# Fitting a minibinder to a strand face of a Bosea Omp19 domain protein

This site posed a problem of mixed chemistry: valines, leucines and a tyrosine lay along exposed strands among arginines and glutamates, with a loop of aspartates at one edge. A partner had to cover a greasy surface while accommodating charges of either sign. The target was an alkaline proteinase inhibitor/outer membrane lipoprotein Omp19 domain-containing protein from an unclassified Bosea, possibly just one domain of it.

Target sequence: MKRSAISLVVLGAACLFQTPSQAQDGSIVGVWRQVRSNAGECRTCQIEIAKGDASLDVRANNGWSGSVRAEPADDLTTAAGGGRWRPGGTSPHSGKFFRLRLVSQDSRLYLLMSGTGFQVEAVFERAPPKSI

Starting minibinder, 87 residues: QEPNVLVFFTVNEDTGEVEVNVFKPSEKAAKIVIENEDGSYELSPEYRKKVFEFAKKRGRKVESALLLTKDDDGNPRIIAIDDPEDQ

A model of the two together, with the target as the first chain:
């Protein structure tokens, strides 16, 4: 097929087709490193999001966990659910339940955590793939 | 030019069901949210009207909202928006 005829007309349409470029294997599943937070800078803070049966499990290495259901919204992946800070700690949040709202866009994960007397805003980047 | 992204979650008070809604305004963040003296943020009057009328037409309450934006250095930023219905 001598199809050099797709020159200028395809310029916009073909180049803008990017739907398959999104991560299809659970677009927010994986390990995410905190890059920004209203609760203070923490370069070692991470969350791991993993598939469960009917939802996604969220585990943070700073002492909280939760469960969310993800859905697409426009060109974003969003997730809504809740979680809890690990009981038995000394922090003011220990044992407290919270609402969790996540938005994934452009390899960023945005987090809003809302509990009684506290609210956390954070931005995460996807952690690099592990070396093989 | 990438727009700001205003995400708000609405709830059906009868069922507890949460729905997500996305606006992509082309305006600067300062036209979408207002910073209060205590450092919190609220929707501008224009965007409060848009968001709350949208939710009202669907028989839902606004639960939470956030703005995905960039700071002056171009780094990604999230702004939690105080929900006026918590008044």
């Amino acid at each position: 097929m001598k199809r050099s005829a797709i020159s200028l007309v395809v310029l916009g349409a073909a180049c803008l087709f990017q739907t398959p470029s999104q991560a299809q294997d659970g677009s927010i599943v994986g390990v995410w490193r905190q890059v920004r937070s209203n609760a203070g800078e923490c370069r070692t803070c991470q969350i791991e999001i993993a598939k469960g049966d009917a939802s996604l499990d969220v585990r943070a290495n700073n002492g909280w966990s939760g469960s969310v259901r993800a859905e697409p919204a426009d060109d974003l992946t969003t997730a809504a659910g809740g979680g809890r800070w690990r009981p038995g700690g000394t922090s003011p949040h220990s044992g407290k339940f919270f609402r969790l709202r996540l938005v994934s866009q452009d390899s960023r994960l945005y987090l809003l955590m809302s509990g009684t007397g506290f609210q956390v805003e954070a931005v995460f980047e996807r952690a690099p793939p592990k070396s093989i | 030019q990438e727009p700001n992204v205003l995400v708000f979650f609405t709830v059906n008070e009868d069922t507890g069901e949460v729905e997500v809604n996305v606006f992509k305004p082309s305006e600067k963040a300062a036209k979408i949210v207002i910073e209060n003296e205590d450092g919190s943020y609220e929707l501008s009057p224009e965007y409060r009207k848009k968001v709350f009328e949208f939710a009202k037409k669907r028989g839902r309450k606004v639960e939470s909202a956030l703005l995905l934006t960039k700071d002056d250095d171009g780094n990604p930023r999230i702004i939690a928006i105080d929900d006026p219905e918590d008044q």

All structures and binding outcomes here came from computational prediction, and none was measured in an assay. Each trial mutated the incumbent, meaning the best binder so far, and was compared with it. Mutations were carried forward only when they produced a new incumbent.

## The charged rim and central strands

Trial 1 changed lysine 24 to glutamate, glutamate 63 to aspartate and arginine 77 to glutamate. Predicted affinity stood far below the incumbent's. The binder's loop residue Lys24 had formed salt bridges with the target's Asp74 and Asp75, whereas glutamate put a like charge beside Asp75. Asp63 still paired with target Arg99 and Arg101, and Glu77 removed a repulsion with target Arg36, so the reversal at 24 seemed the likeliest culprit.

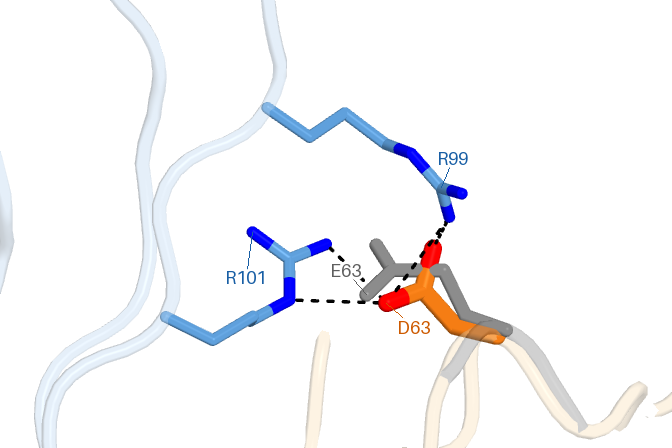
Glutamate 63 to aspartate near target Arg99 and Arg101, with the old binder laid onto the new pose; the old side chain is gray, the new one orange and target residues blue. The close-ups each come from a single predicted structure, whose polar contacts are dashed; the text counts only contacts that most of the models share.

Trial 2 combined valine 22 to phenylalanine, lysine 24 to arginine and isoleucine 78 to valine. Modelled binding deteriorated. Each replacement kept its predecessor's partners: target Ala73, Asp74 and Leu76 for position 22, the aspartates for 24, and the patch around Tyr110 for 78. Binder Val20 lost touch with target Glu71 and Ala73, but the contacts offered no clear explanation.

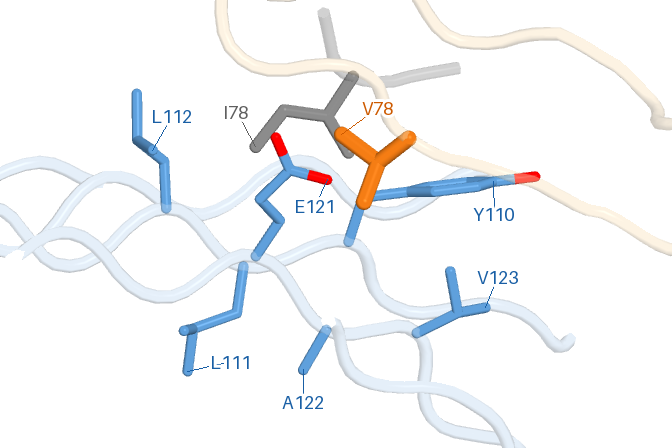
Isoleucine 78 to valine among target Tyr110, Glu121, Ala122 and Val123.

With aspartate 82 to serine in trial 3, the binder was predicted to perform like the incumbent. Neither side chain, on binder strand 6, made steady contact with the target.

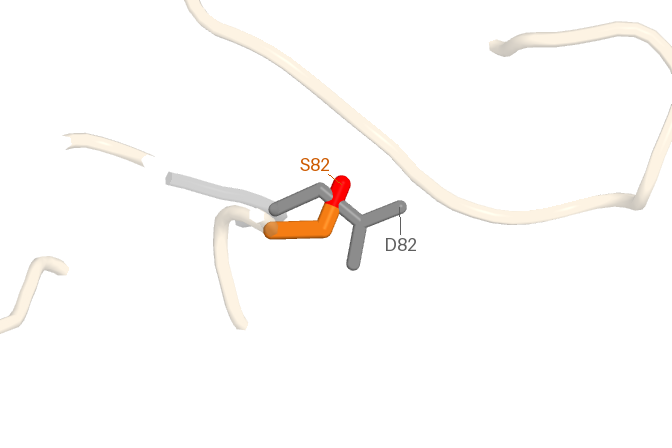
Aspartate 82 to serine, with no target residue close enough to be drawn.

Trial 4 made valine 22 to glutamine, leucine 66 to alanine and asparagine 75 to aspartate. This form was expected to grip less tightly. Gln22 gained a hydrogen bond to the backbone of target Ala73 but stopped packing against Ala73 and Asp74, and binder Lys24 lost its bridge to Asp74. Ala66 still reached target Leu112, while binder position 75 stayed peripheral. A looser fit at the acidic loop may have been the cost.

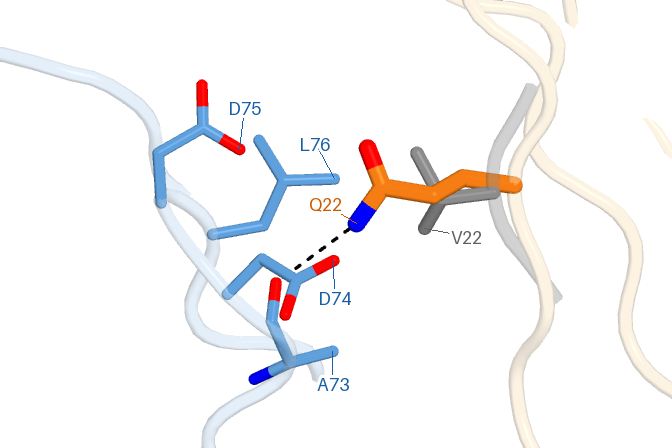
Valine 22 to glutamine beside target Ala73, Asp74, Asp75 and Leu76.

In the trial 5 mutant, lysine 24 to glutamine, leucine 68 to methionine and aspartate 71 to glutamate, computed binding was greatly diminished. Met68 kept target Val103 and Tyr110 and added Gln105, and binder Glu71 preserved the salt bridge to target Arg36. Neutral Gln24, however, only grazed the aspartates that lysine had paired with, again casting suspicion on that position.

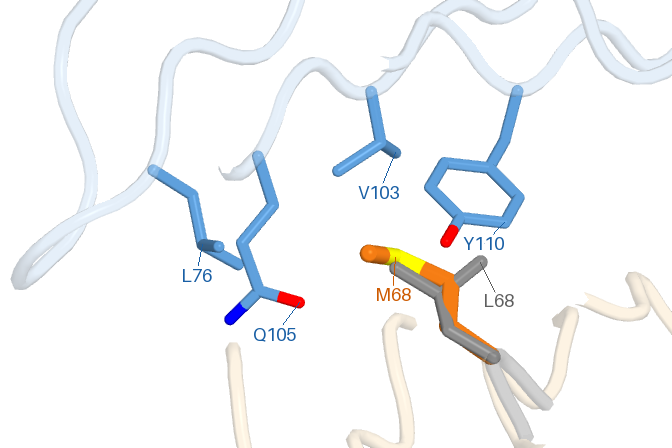
Leucine 68 to methionine near target Val103, Gln105 and Tyr110.

Trial 6 tested valine 5 to glutamine, leucine 66 to isoleucine and leucine 68 to histidine. The predicted effect was a large reduction in binding. On binder strand 5, Leu66 had covered target Leu112, and Leu68 had covered Val103 and Tyr110. Branched isoleucine and the more polar histidine hardly engaged that surface, and the binder's bridge to target Arg36 disappeared. Gln5's new hydrogen bond to target Asp75 apparently could not compensate.

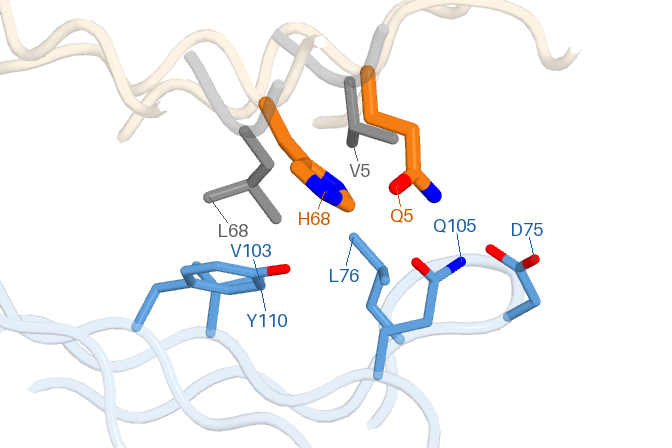
Leucine 68 to histidine and valine 5 to glutamine, with target Asp75, Leu76, Val103, Gln105 and Tyr110.

## Packing along strands 2, 5 and 6

After valine 20 to alanine in trial 7, predicted affinity stood above the incumbent's, and the mutation was carried forward. Valine, on binder strand 2, had touched target Glu71, Ala73 and Thr78. Alanine kept only Thr78, while nearby binder Val18 gained contact with target Ala80. The smaller side chain perhaps let the strand settle more comfortably.

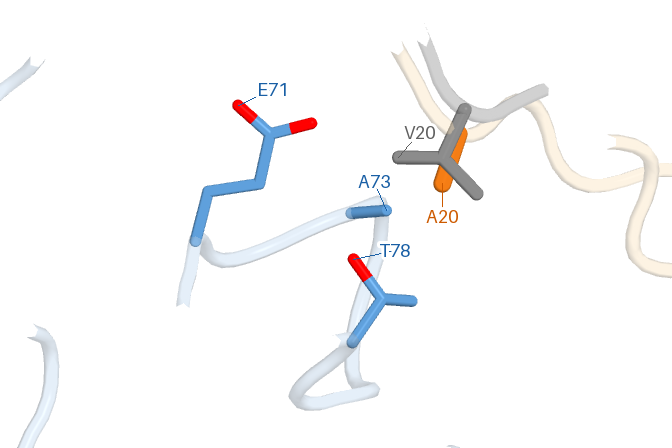
Valine 20 to alanine facing target Glu71, Ala73 and Thr78.

With isoleucine 78 to alanine in trial 8, modelled binding held steady. Isoleucine had rested on target Tyr110, Glu121 and Val123, which alanine merely brushed. That packing apparently contributed less than its extent suggested.

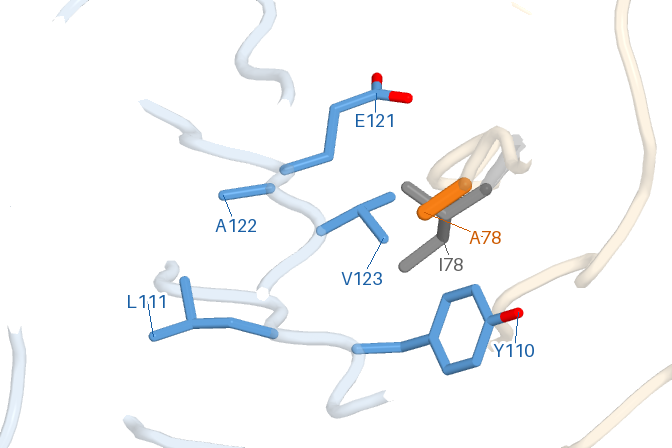
Isoleucine 78 to alanine near target Tyr110, Glu121, Ala122 and Val123.

Given phenylalanine 9 to isoleucine, isoleucine 78 to leucine and alanine 80 to proline in trial 9, the binder was predicted to underperform the incumbent badly. The pose shifted. The binder's Phe9 had lain against target Thr78 and Arg101, but isoleucine scarcely reached Thr78. Proline, which has no backbone NH, lost the hydrogen bond from binder position 80 to target Glu121, although Leu78 made one instead. Either loss could have unsettled the interface.

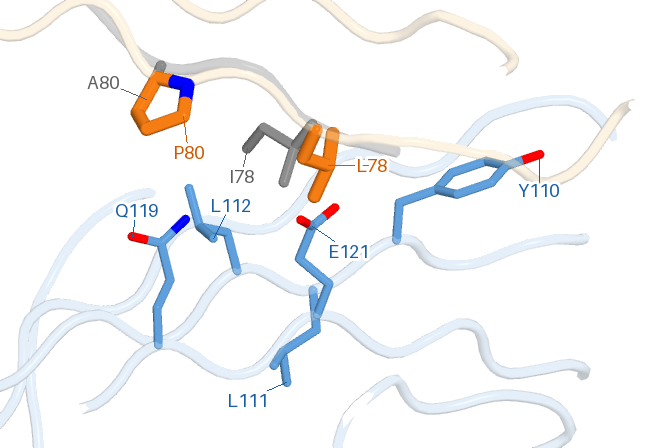
Isoleucine 78 to leucine and alanine 80 to proline near target Tyr110, Leu112 and Glu121, with the old binder laid onto the new pose.

Trial 10 brought leucine 66 to methionine, alanine 80 to glycine and aspartate 82 to threonine. This form was expected to grip more tightly and became the incumbent. Where leucine had packed only against target Leu112, flexible Met66 also reached Arg101, Val103, Tyr110 and Leu111. Gly80 gave up side-chain packing but made backbone hydrogen bonds to target Gln119 as well as Glu121. Thr82, unlike the marginal aspartate, sat against target Ser114 and hydrogen-bonded to Gln119, and binder Asp83 gained a bridge to target Arg99. The credit could not be divided among the mutations.

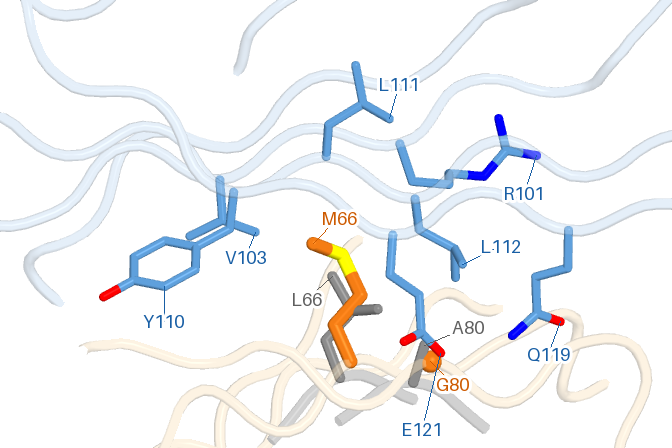
Leucine 66 to methionine and alanine 80 to glycine, with target Arg101, Val103, Tyr110, Leu112, Gln119 and Glu121.

In the threonine 82 to tyrosine mutant of trial 11, computed binding was preserved. The ring lay against target Leu112, Gln119 and Glu121, and the hydrogen bond moved from Gln119 to Glu121. Binder Met66 lost some reach, so the changes may have cancelled.

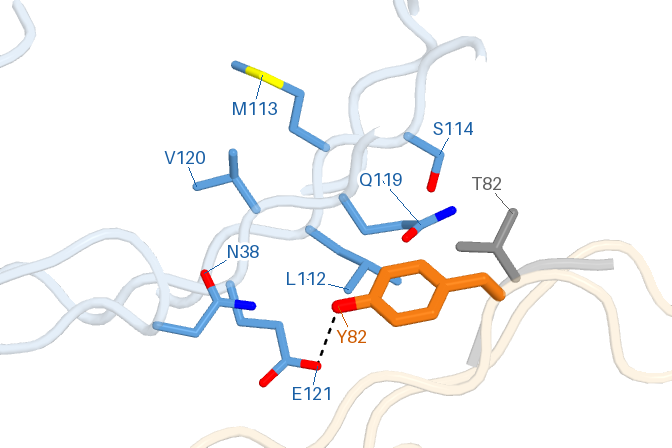
Threonine 82 to tyrosine near target Leu112, Ser114, Gln119 and Glu121.

## The arginines and the flanking contacts

Trial 12 tried valine 22 to isoleucine, glutamate 63 to lysine and threonine 82 to isoleucine. The predicted effect was a reduction in binding. Ile22 no longer packed against target Asp74, and binder Lys24 lost its bridge there. Lys63 gave up the pairing with target Arg99 and Arg101, while Ile82 kept packing but could not hydrogen-bond to target Gln119. The charge reversal was an obvious suspect, but this combination could not establish it as the cause.

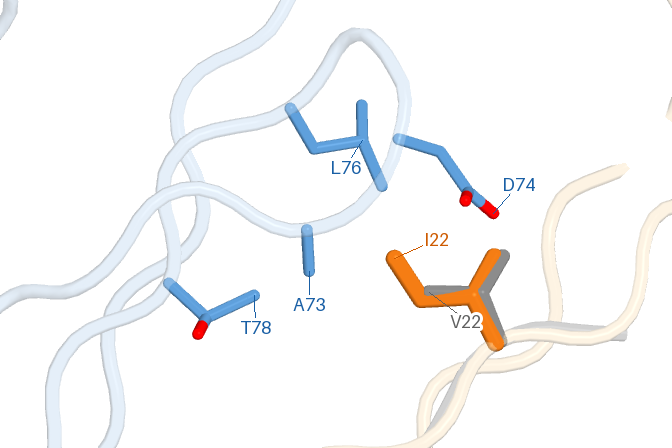
Valine 22 to isoleucine beside target Ala73, Asp74 and Leu76.

Trial 13 repeated isoleucine 78 to alanine on the newer incumbent, and predicted affinity again stood level. Alanine retained target Tyr110 while giving up Glu121 and Ala122, reinforcing the impression that bulk was optional here.

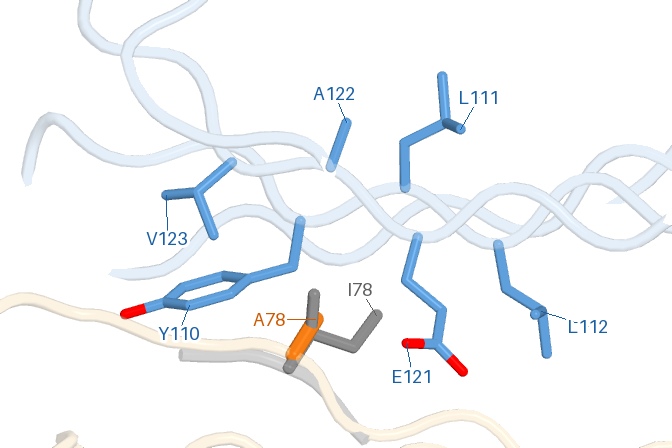
Isoleucine 78 to alanine with target Tyr110, Glu121 and Ala122.

With phenylalanine 9 to methionine in trial 14, modelled binding was essentially unchanged. Methionine, on binder strand 1, let go of target Thr78 but still lay against Arg101. A long nonpolar side chain seemed able to stand in for the ring.

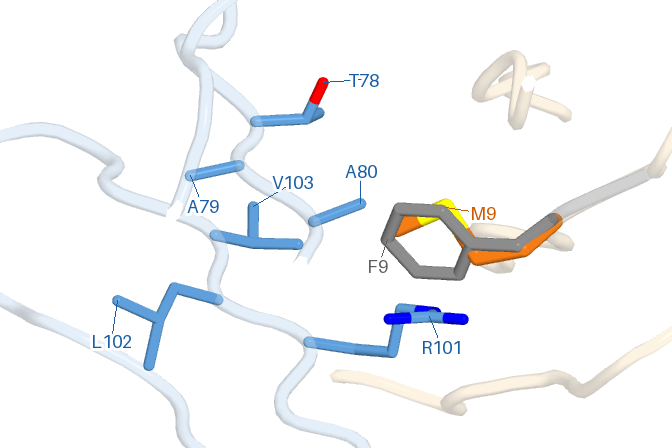
Phenylalanine 9 to methionine near target Thr78 and Arg101.

Carrying glutamate 19 to asparagine, alanine 65 to isoleucine and arginine 77 to glutamine in trial 15, the binder was predicted to match the incumbent. Positions 19 and 65 remained at the fringe, near target Glu71 and Leu112 respectively. Gln77 kept the packing against target Arg36 without the like charge, yet that relief brought no net gain.

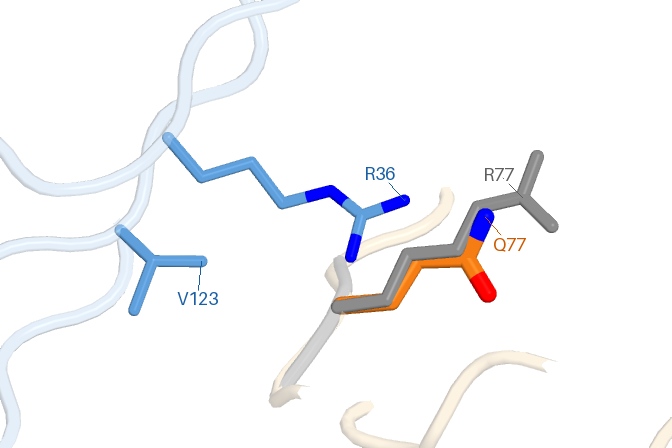
Arginine 77 to glutamine near target Arg36 and Val123.

The glutamate 63 to arginine form in trial 16 was expected to grip about as tightly as the incumbent. The salt bridges to target Arg99 and Arg101 vanished, while binder Ser64 picked up contact with Arg101. Exposed ion pairs compete with water and can be worth little. This isolated reversal suggested that positions 22 and 82 were better suspects for the loss in trial 12.

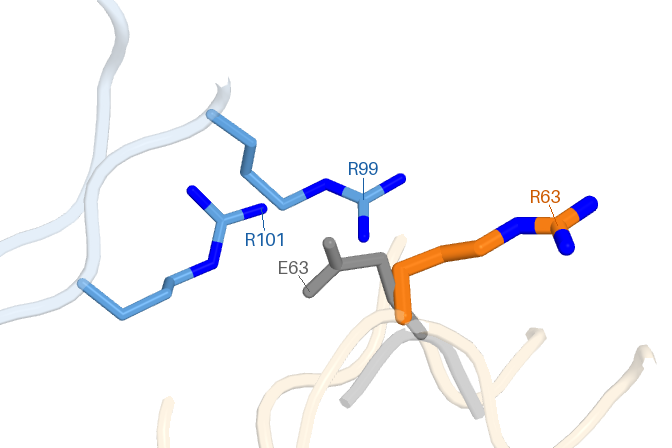
Glutamate 63 to arginine beside target Arg99 and Arg101.

In the trial 17 mutant, valine 5 to phenylalanine, phenylalanine 9 to valine and lysine 24 to asparagine, computed binding was sharply diminished. Phe5 gained packing against target Leu76 and Gln105, but Val9 kept only Arg101, and Asn24 had no steady hold on the aspartates. Binder Val7 and Val18 also lost their packing. Shortening positions 9 and 24 may have loosened this whole flank.

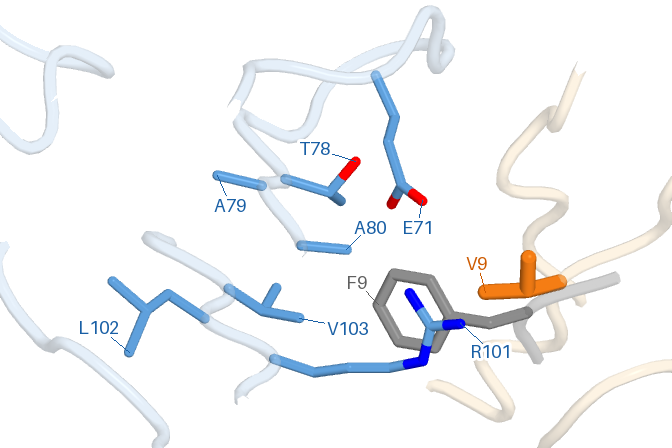
Phenylalanine 9 to valine near target Thr78, Ala80, Arg101 and Val103.

The predicted effect of aspartate 83 to glutamate in trial 18 was neutral. This binder loop residue lost its salt bridge to target Arg99, while binder Thr82 gained a hydrogen bond to target Ser114. Pairing with Arg99 again looked dispensable.

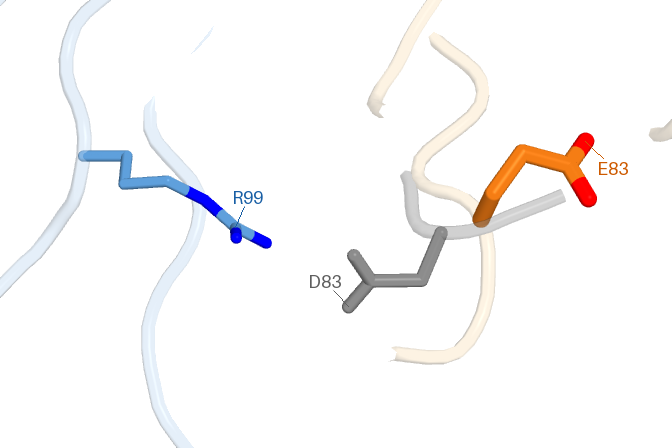
Aspartate 83 to glutamate with target Arg99.

After valine 7 to alanine, lysine 24 to histidine and glutamate 63 to histidine in trial 19, predicted affinity stood level with the incumbent's. Ala7 largely withdrew from target Val103, and His63 traded salt bridges for a backbone hydrogen bond to target Arg99. His24 hydrogen-bonded to target Asp74, suggesting that a well-placed donor could substitute for lysine's charge.

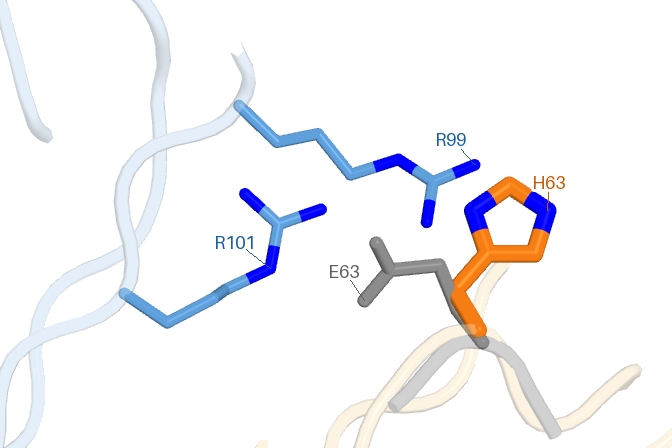
Glutamate 63 to histidine beside target Arg99 and Arg101.

## The interface as a whole

The best design came from trial 10 and carried valine 20 to alanine, leucine 66 to methionine, alanine 80 to glycine and aspartate 82 to threonine. It was predicted to bind far better than the start, with a confidently modelled interface.

Final binder: QEPNVLVFFTVNEDTGEVEANVFKPSEKAAKIVIENEDGSYELSPEYRKKVFEFAKKRGRKVESAMLLTKDDDGNPRIIGITDPEDQ

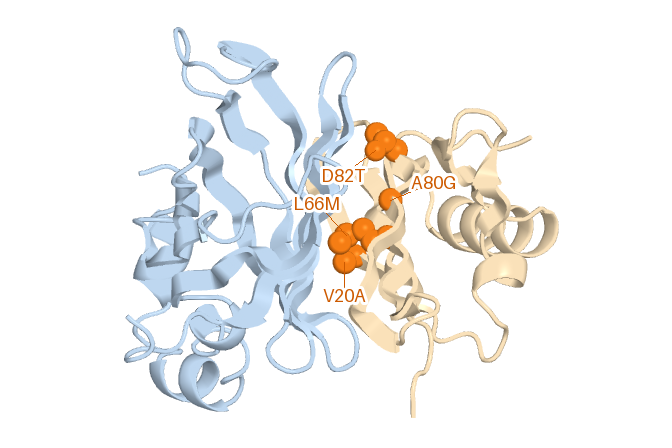
The final complex, with the target pale blue, the binder pale orange and side chains that differ from the start as orange spheres.

The predictions favored nonpolar cover for the target's Val103, Tyr110 and Leu112, supplied by binder Met66 and Leu68. Beside it, they favored Gly80 and Thr82 hydrogen-bonding along the target strand bearing Gln119 and Glu121, though tyrosine also served at 82. Binder position 20 did better small, and position 9 accepted phenylalanine or methionine against target Arg101.

At the target's acidic loop, they favored valine at binder position 22 and a side chain at 24 that engaged Asp74, such as lysine or histidine. Binder Asp71 paired with target Arg36, though its value was never isolated. Bulk at binder position 78 and acids facing target Arg99 appeared optional.

The changes to avoid, all inferred from combined mutations, were glutamate or an amide at binder position 24, larger residues at 22, branched residues at 9, proline at 80, and isoleucine at 66 together with histidine at 68.